Engineer: The target is a BrnT family toxin from Anaerolineae, possibly just one domain of it: MKKQKALKFHWEAQKAARNEDKYGVTFEVASSVFQDWHAVYFDDEEHSQNEKREMVIGRASDRRILTCFFTRTNDAVHIIAARLATHREKKEYADANNSRVIYQIK

The starting binder is this nanobody: QVQLVESGGGSVQAGGSLRLSCAASGSITYILGMGWYRQAPGKQRELVAAIAYNGVINYADFVKGRFTISRDNAKNTVYLQMNSLKPEDTAVYYCKARVLNFYPSSVPEHYWGQGTQVTVSS

The two are predicted to dock like this:
């Protein structure tokens, strides 16, 4: 029988502060997208030249649909940036989860 | 690698109850969540219920309080208690897990069980 490790989140405090100033999104709220069963994950090939960078689109605890950029470090998720999802990204989220989600995204 | 084994399916009369179980095993780093889907003949697979690593639960609208998802935190096992079953609940029920692995190769994985048949007679 295997024990599940608690999922850990890390970030640099200065990056979190700049992100909140620029986008109005705290990394605490951004980390909550990982609890969203409907979240959709992608490789961020545009920004993965020196490190494997990933992104997730999901509904955060404050009910906004966010895009969160992260890497995996040791045994944790390292959050790099987070912002509101774009219209195209909200469509990706809805399409991956079928048409019923579309009515709840504005 | 993750393996999901469903159990608890079977045949029951309308109004009856069944309890499904899904046990996850194998090389598991983090389970982001586990859930149940169902597929009736000629229909697309649809979400029934899911529970995230932090305990947040989602139910499909058709559940309407008849089904309860739960998790044994120690066993990587999820349960679906199905009450007040109707003939339209007849389907193959699949367990799904979303897993976050910390190896260099891959983005979070989706794993499916082989399914367990639920048949509800009128």
């Amino acid at each position: 029988m295997k024990k599940q490790k608690a999922l850990k989140f890390h970030w640099e405090a200065q990056k979190a502060a700049r992100n909140e100033d620029k986008y109005g999104v705290t990394f605490e709220v951004a980390s909550s997208v990982f609890q969203d069963w409907h979240a959709v994950y992608f490789d961020d090939e545009e920004h993965s030249q020196n490190e494997k960078r990933e992104m997730v689109i999901g509904r955060a605890s404050d009910r906004r649909i966010l895009t969160c950029f992260f890497t995996r470090t040791n045994d944790a998720v390292h959050i790099i940036a987070a912002r509101l999802a774009t219209h195209r990204e909200k469509k990706e989220y809805a399409d991956a989860n079928n048409s019923r989600v579309i009515y709840q995204i504005k | 690698q993750v393996q999901l084994v469903e159990s608890g399916g079977g045949s029951v009369q309308a109004g009856g109850s069944l309890r499904l179980s899904c046990a996850a095993s194998g090389s598991i780093t983090y389970i982001l969540g586990m859930g149940w889907y169902r597929q009736a003949p000629g229909k697309q697979r649809e979400l029934v219920a899911a529970i995230a690593y932090n305990g947040v639960i989602n139910y499909a609208d058709f559940v309407k309080g008849r089904f309860t998802i739960s998790r044994d935190n120690a066993k990587n096992t999820v349960y679906l208690q199905m009450n007040s079953l109707k003939p339209e609940d007849t389907a193959v029920y699949y367990c799904k897990a979303r897993v976050l692995n910390f190896y260099p190769s891959s983005v979070p994985e989706h794993y499916w069980g082989q399914g367990t048949q639920v048949t509800v007679s009128s």

How does it sit?

Analyst: All structures and outcomes here come from a prediction model, and real binding may differ. Numbering runs sequentially along each chain, with no antibody scheme.

The binder's CDR1 lies along the target's N-terminal stretch, where binder Tyr30 rests on Lys5, Ala6 and Leu7. CDR2 covers the target's helical Phe34 and Gln35. The target's Trp37, in a loop, is surrounded by binder Tyr37, Leu47, Ala50, Lys96 and Arg98. CDR3 reaches the target's strand residues Tyr41, Arg72 and Ala76.

Engineer: Taking each variant against the incumbent, the best design so far, what is the verdict on the binder edit Leu100→Met?

Analyst: Beneficial, the prediction says, so it becomes the incumbent. In CDR3, leucine packs against the target's Arg72. Methionine keeps that contact and adds the target's Phe34 and Tyr41. Its longer, flexible side chain probably reaches aromatic surface that leucine cannot.

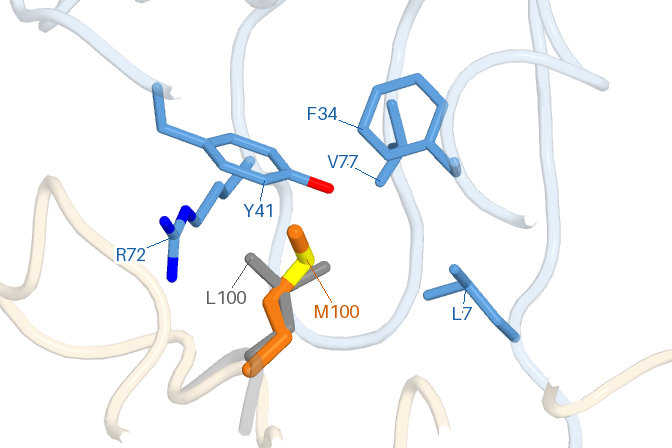
Leu100→Met near the target's Phe34, Tyr41 and Arg72, with the old side chain gray, the new one orange and target residues blue. Here and below, any dashes link polar atoms that lie close in one sampled model; only those that persist from model to model count as bonds in the text.

Engineer: Describe the change in predicted affinity from Ile28→Leu, Tyr30→Arg and Ala50→Tyr.

Analyst: Predicted affinity falls sharply, and the model cannot place the binder reliably. In the incumbent's CDR1, Ile28 has no lasting contact, while Tyr30 lies on target residues Lys5 to Leu7 and hydrogen-bonds to the target's Asp75 backbone. Ala50 in CDR2 sits against the target's Trp37. Losing one ring or crowding in another could each do harm.

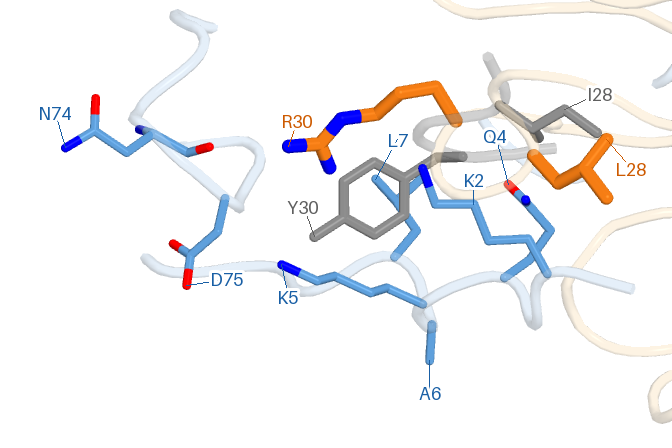
Tyr30→Arg and Ile28→Leu, overlaid on the incumbent's pose, near the target's Lys5, Leu7 and Asp75.

Engineer: With Gly33→Glu, Met100→Trp and Ser106→Val, is binding tightened or loosened?

Analyst: Greatly loosened, by the look of the prediction, with no dependable pose. Gly33 in CDR1 grazes the target's Trp37, and Ser106 in CDR3 lies against the target's charged Lys52 and Glu54. The edits put a charge beside tryptophan, a greasy group beside charges, and a rigid ring where methionine fits. Any might be responsible.

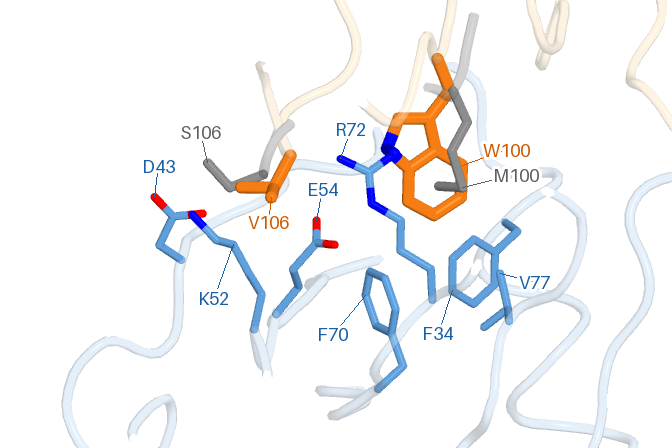
Met100→Trp and Ser106→Val with the target's Phe34, Lys52, Glu54 and Arg72.

Engineer: Just Ile28→Leu and Tyr30→Arg: good idea or bad idea for binding?

Analyst: Bad idea; predicted binding drops steeply and the pose is again uncertain, even with binder Ala50 intact. I suspect Tyr30→Arg, which swaps a well-packed ring for a positive charge near the target's Lys5, but the two edits are not separated.

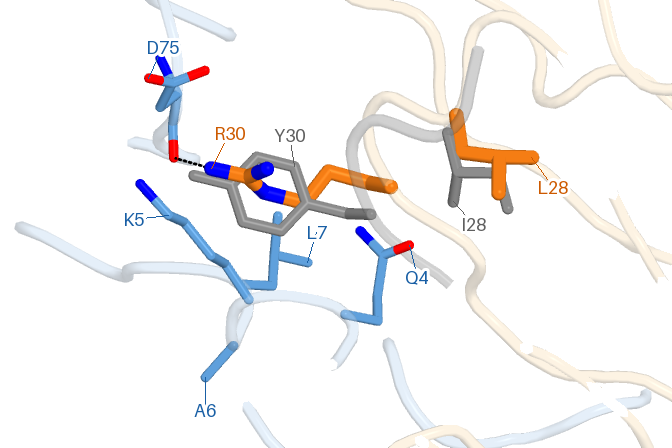
Tyr30→Arg and Ile28→Leu beside the target's Lys5, Ala6, Leu7 and Asp75.

Engineer: How would Phe102→Ile change the interaction with the target?

Analyst: It is expected to weaken it severely, leaving no trustworthy pose. This CDR3 phenylalanine nestles among the target's Leu7, Arg72, Asn74, Asp75 and Ala76. Isoleucine is also hydrophobic, but it is shorter and branches next to the backbone, so it probably cannot fill the same space.

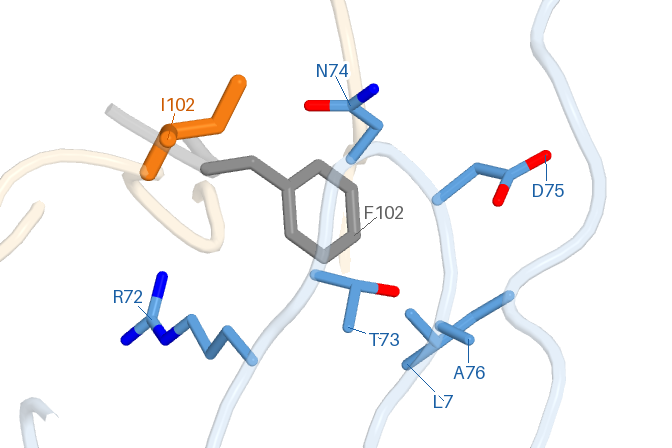
Phe102→Ile among the target's Leu7, Arg72, Asp75 and Ala76.

Engineer: What are Thr29→Asp, Ala52→Met and Arg98→Lys likely to do to binding?

Analyst: Enhance it, according to the model, and all three carry forward. In CDR2, Met52 extends alanine's contact with the target's Gln35 to Asp36 and Trp37. In CDR3, Lys98 preserves arginine's packing on the target's Trp37 and its hydrogen bonds to the Trp37 and Ala39 backbone. CDR1 position 29 only brushes the target's Gln4 either way.

Elsewhere, binder Tyr53 gains a hydrogen bond to the target's Gln4 backbone, while CDR1 sheds some packing. Methionine's extra reach is a plausible cause, though no edit is isolated.

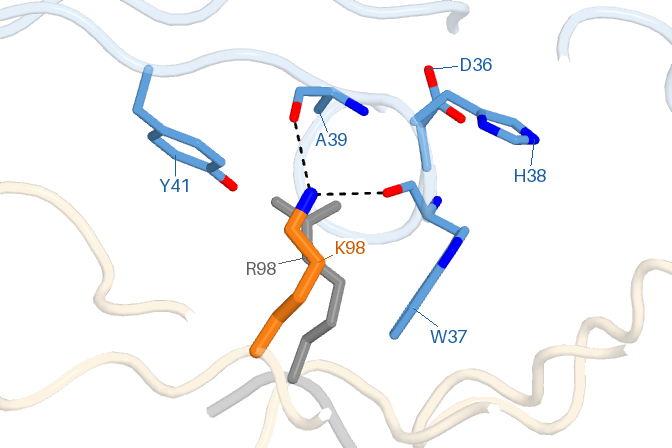
Arg98→Lys beside the target's Trp37, Ala39 and Tyr41.

Engineer: Verdict on Phe102→Leu with Pro108→Val?

Analyst: Detrimental, as modelled. In CDR3, Leu102 picks up the target's Arg72 but loses Leu7 and Ala76. Val108 keeps proline's contact with the target's Tyr41 but lets go of Arg72. Binder Tyr53 and Lys98 also lose hydrogen bonds to the target's backbone, so the cost may be spread across the interface.

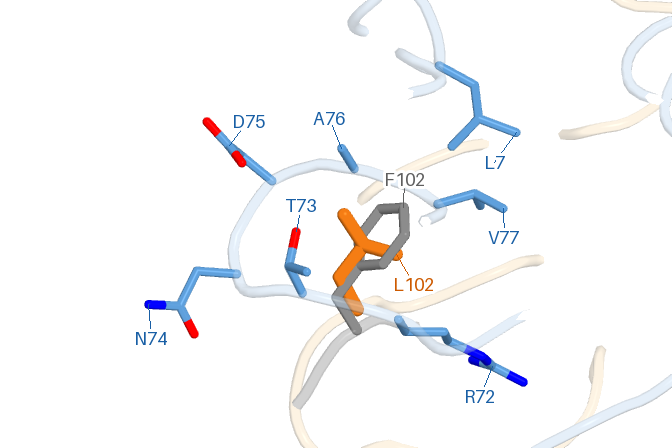
Phe102→Leu with the target's Leu7, Arg72, Asn74 and Ala76.

Engineer: What happens to predicted affinity with Gly33→Val, Ser105→Gln and Ser106→Tyr?

Analyst: It falls a long way, and no convincing pose emerges. In the incumbent's CDR3, Ser105 skims the target's Lys52 and Arg72, and the Ser106 backbone hydrogen-bonds to that arginine. All three edits enlarge small residues, including binder Gly33 beside the target's Trp37, so crowding is a reasonable guess.

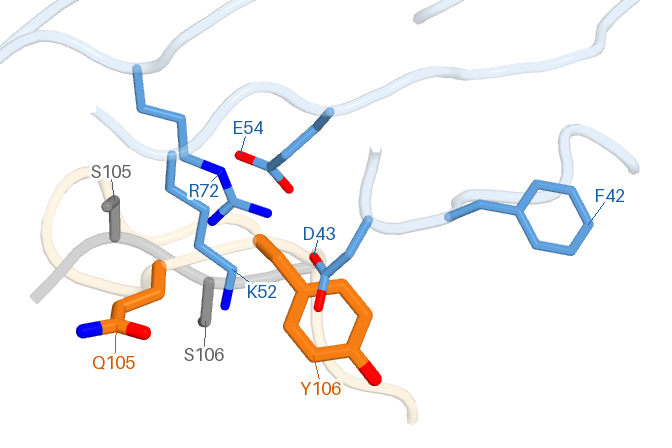
Ser106→Tyr and Ser105→Gln, overlaid on the incumbent's pose, near the target's Lys52, Glu54 and Arg72.

Engineer: Does Leu32→Gly tighten or loosen binding?

Analyst: It loosens it markedly in the prediction. This CDR1 leucine only lightly touches the target's Leu7, Phe34, Gln35 and Tyr41, and glycine makes no lasting contact. Such slight contacts hardly explain the size of the loss. Leucine may also support the loop's shape, which glycine would make more flexible.

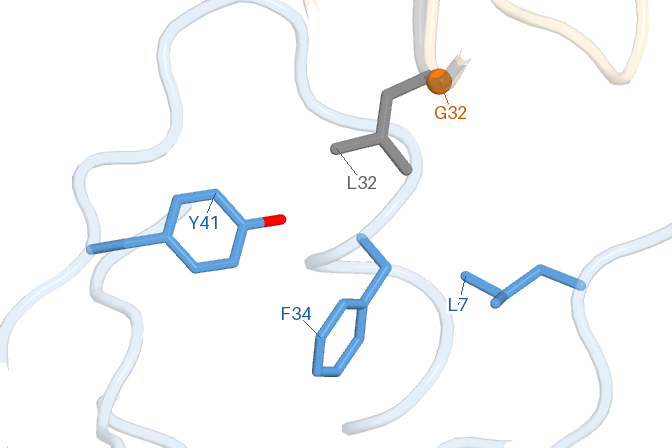
Leu32→Gly near the target's Leu7, Phe34 and Tyr41.

Engineer: Are Gly33→Ile and Ala50→Leu a good idea or a bad one?

Analyst: A bad one; computed affinity plunges and the binder has no reliable placement. Both binder positions border the target's Trp37, one from CDR1 and one from CDR2. Larger hydrophobic groups might seem to suit tryptophan, but they may occupy the room its ring needs.

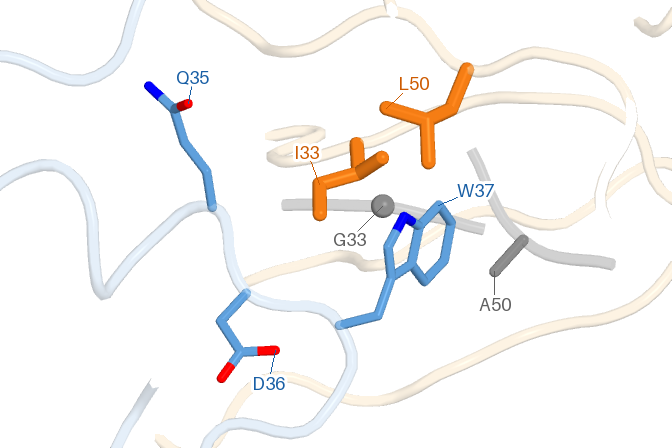
Gly33→Ile and Ala50→Leu beside the target's Gln35, Asp36 and Trp37.

Engineer: How would Tyr59→Ile change the interaction?

Analyst: It likely wouldn't change it, going by the model, so the incumbent stays. This CDR2 tyrosine has only a glancing contact with the target's Ile105, and isoleucine has no persistent one. The ring seems to contribute little.

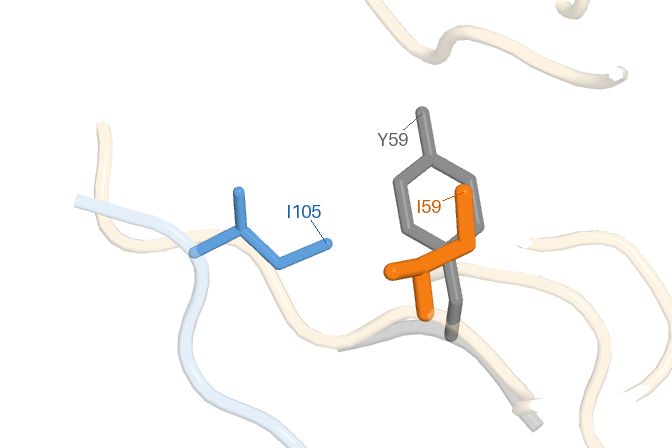
Tyr59→Ile and the target's Ile105.

Engineer: What are Gly55→Gln and Lys98→Tyr likely to do?

Analyst: Diminish predicted binding substantially. CDR2 position 55 stays clear of the target either way. Tyr98 keeps the hydrogen bond to the target's Ala39 backbone and packs on Tyr41, but loses both of lysine's interactions with the target's Trp37. The pose shifts, moving binder Tyr53 from the target's Gln4 to Leu7 and Phe34. A slender, positive side chain probably suits position 98 better, though replacing the glycine could also strain CDR2.

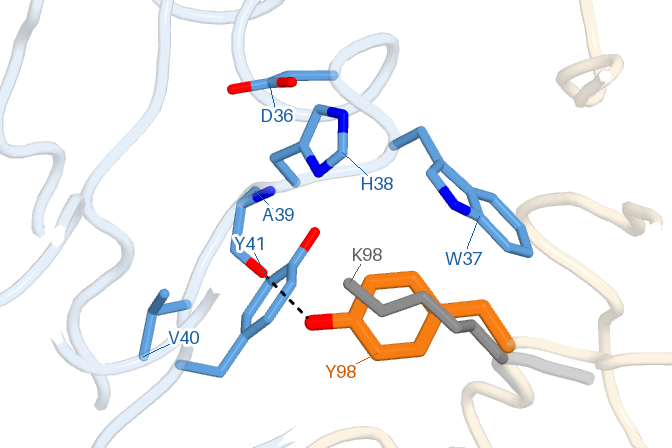
Lys98→Tyr with the target's Trp37, Ala39 and Tyr41.

Engineer: Verdict on Gly35→Asp and Tyr59→Glu?

Analyst: Strongly detrimental in the model, which settles on no clear pose. Gly35, at the end of CDR1, just touches the target's Trp37, and aspartate could bury a charge there. Binder position 59 tolerates isoleucine, which points toward Gly35→Asp, but glutamate may carry its own cost.

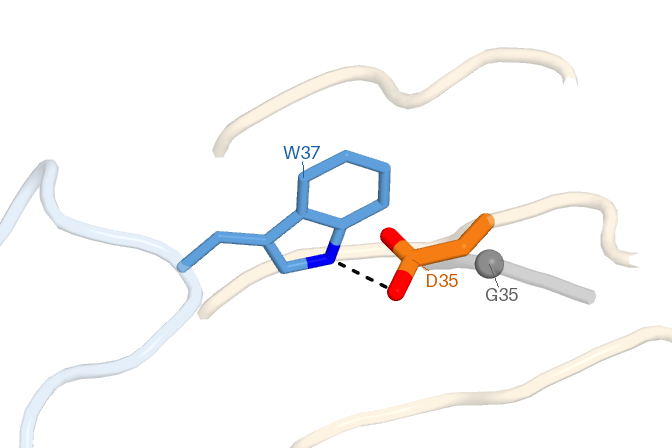
Gly35→Asp beside the target's Trp37.

Engineer: Describe the predicted affinity after Asn58→Ala and Pro104→Ser.

Analyst: Predicted affinity rises, and this variant becomes the incumbent. In CDR2, Ala58 gives up asparagine's faint contacts with the target's Trp37 and Gln104. In CDR3, where proline has no regular contact, the Ser104 backbone hydrogen-bonds to the target's Arg72. Removing proline's ring may free the loop to do so.

CDR1 also resettles: binder Ile28 meets the target's Lys2, and Asp29 packs on the target's Lys5 and pairs with it backbone to backbone, while several contacts with the target's Gln4 go. Neither edit can take sole credit.

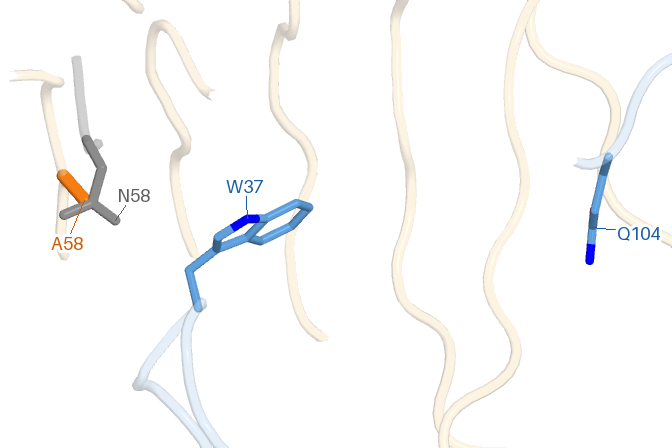
Asn58→Ala near the target's Trp37 and Gln104.

Engineer: With Tyr111→Gly, is binding tightened or loosened?

Analyst: Loosened, the model suggests. Neither residue at this CDR3 position holds on to the target, so direct contacts don't explain it. Binder Ile28 and Asp29 lose their hold on the target's Lys2 and Lys5, as CDR1 regains contacts with the target's Gln4. The tyrosine may help organize the binder's loops.

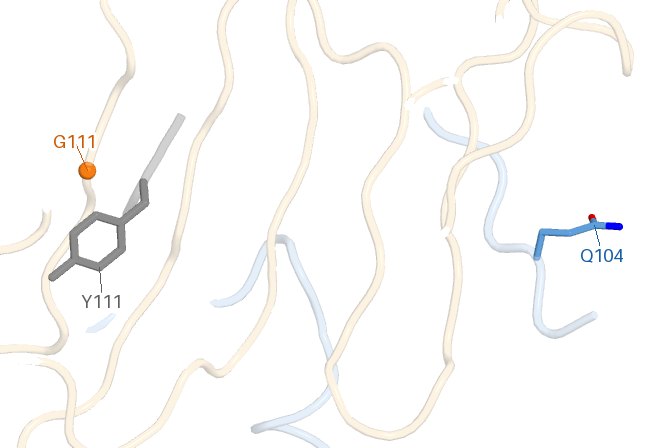
Tyr111→Gly and the target's Gln104.

Engineer: Tyr30→Ile, Phe102→Leu and Val107→Pro: good idea or bad?

Analyst: Bad; modelled binding drops. In CDR1, Ile30 keeps the target's Lys5 and Leu7 but loses Ala6 and Asp75. In CDR3, Leu102 trades the target's Arg72 and Val77 for Asn74, and Pro107 only grazes the Arg72 that valine packs against. Binder Ile28 and Asp29 lose their contacts too. The smaller replacements seem to cover the target less well.

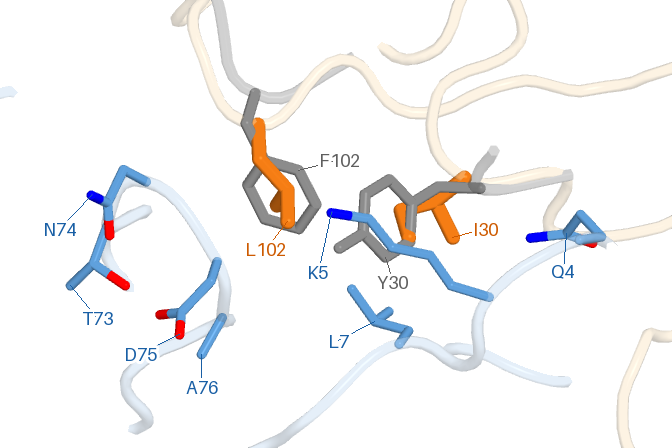
Phe102→Leu and Tyr30→Ile with the target's Lys5, Leu7, Asp75 and Ala76.

Engineer: How would Phe102→Leu alone change the interaction?

Analyst: It would weaken it, by prediction. Leucine keeps the target's Leu7, Arg72, Asp75 and Ala76 and adds Asn74, but no longer reaches Val77. New packing by binder Met100 and Tyr103 does not compensate. With isoleucine also faring poorly here, the site seems to prefer a long, flat ring.

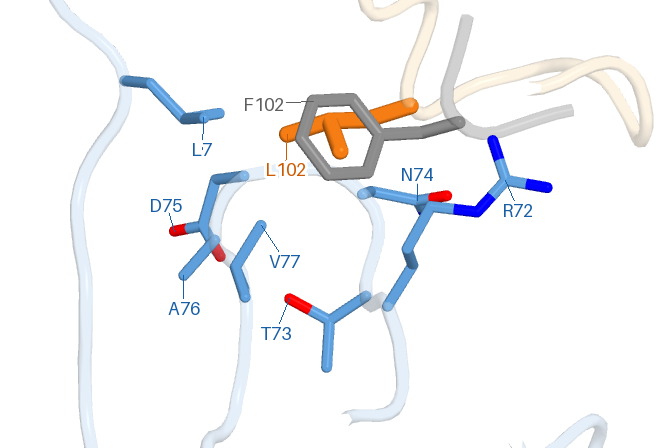
Phe102→Leu among the target's Leu7, Arg72, Asn74 and Val77.

Engineer: What are Ser27→Thr, Gly35→Tyr and Tyr53→Glu likely to do to binding?

Analyst: Diminish it heavily, the model expects, with no credible pose. In the incumbent's CDR1, Ser27 skims the target's Lys2 and Gly35 its Trp37. Tyr53 in CDR2 lies along target residues Gln4 to Ala6, hydrogen-bonding to the Ala6 backbone and, through its own backbone, to the target's Gln35. Losing that ring or crowding the tryptophan could each explain the result.

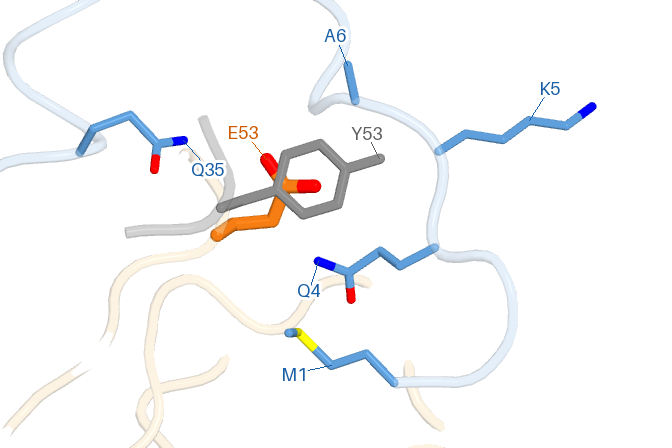
Tyr53→Glu with the target's Gln4, Lys5, Ala6 and Gln35.

Engineer: Which design comes out best overall?

Analyst: The one carrying Thr29→Asp, Ala52→Met, Asn58→Ala, Arg98→Lys, Leu100→Met and Pro104→Ser. It is predicted to bind far better than the start, with a confidently modelled interface. Its sequence is: QVQLVESGGGSVQAGGSLRLSCAASGSIDYILGMGWYRQAPGKQRELVAAIMYNGVIAYADFVKGRFTISRDNAKNTVYLQMNSLKPEDTAVYYCKAKVMNFYSSSVPEHYWGQGTQVTVSS

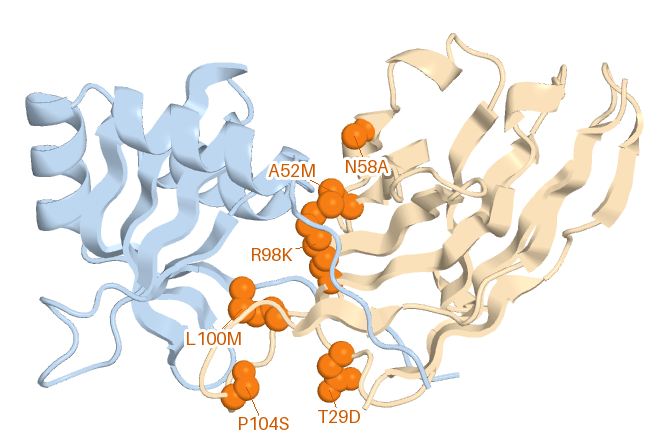
The final complex, with the target pale blue, the binder pale orange and side chains that differ from the start as orange spheres.

Engineer: So what does this target want from a binder?

Analyst: The predictions favor a snug cradle for the target's Trp37, built from binder Tyr37, Leu47, Ala50, Met52, Lys96 and a long, positive residue at 98. Binder positions 33, 35 and 50 seem best kept small, although they are only ever enlarged alongside other edits.

Along the target's N-terminal stretch, they favor tyrosines at binder positions 30 and 53, on similarly combined evidence, with backbone pairing from Asp29. Around the target's Leu7, Phe34 and Arg72, single edits support flexible methionine at binder position 100 and phenylalanine at 102. Binder Ser104 and Ser105 add backbone hydrogen bonds to the target's Arg72 and Lys52.

They argue against bulk or negative charge in the tryptophan cradle, against leucine or isoleucine at binder position 102, and against cutting binder Leu32 or Tyr111 down to glycine, however little those side chains touch the target.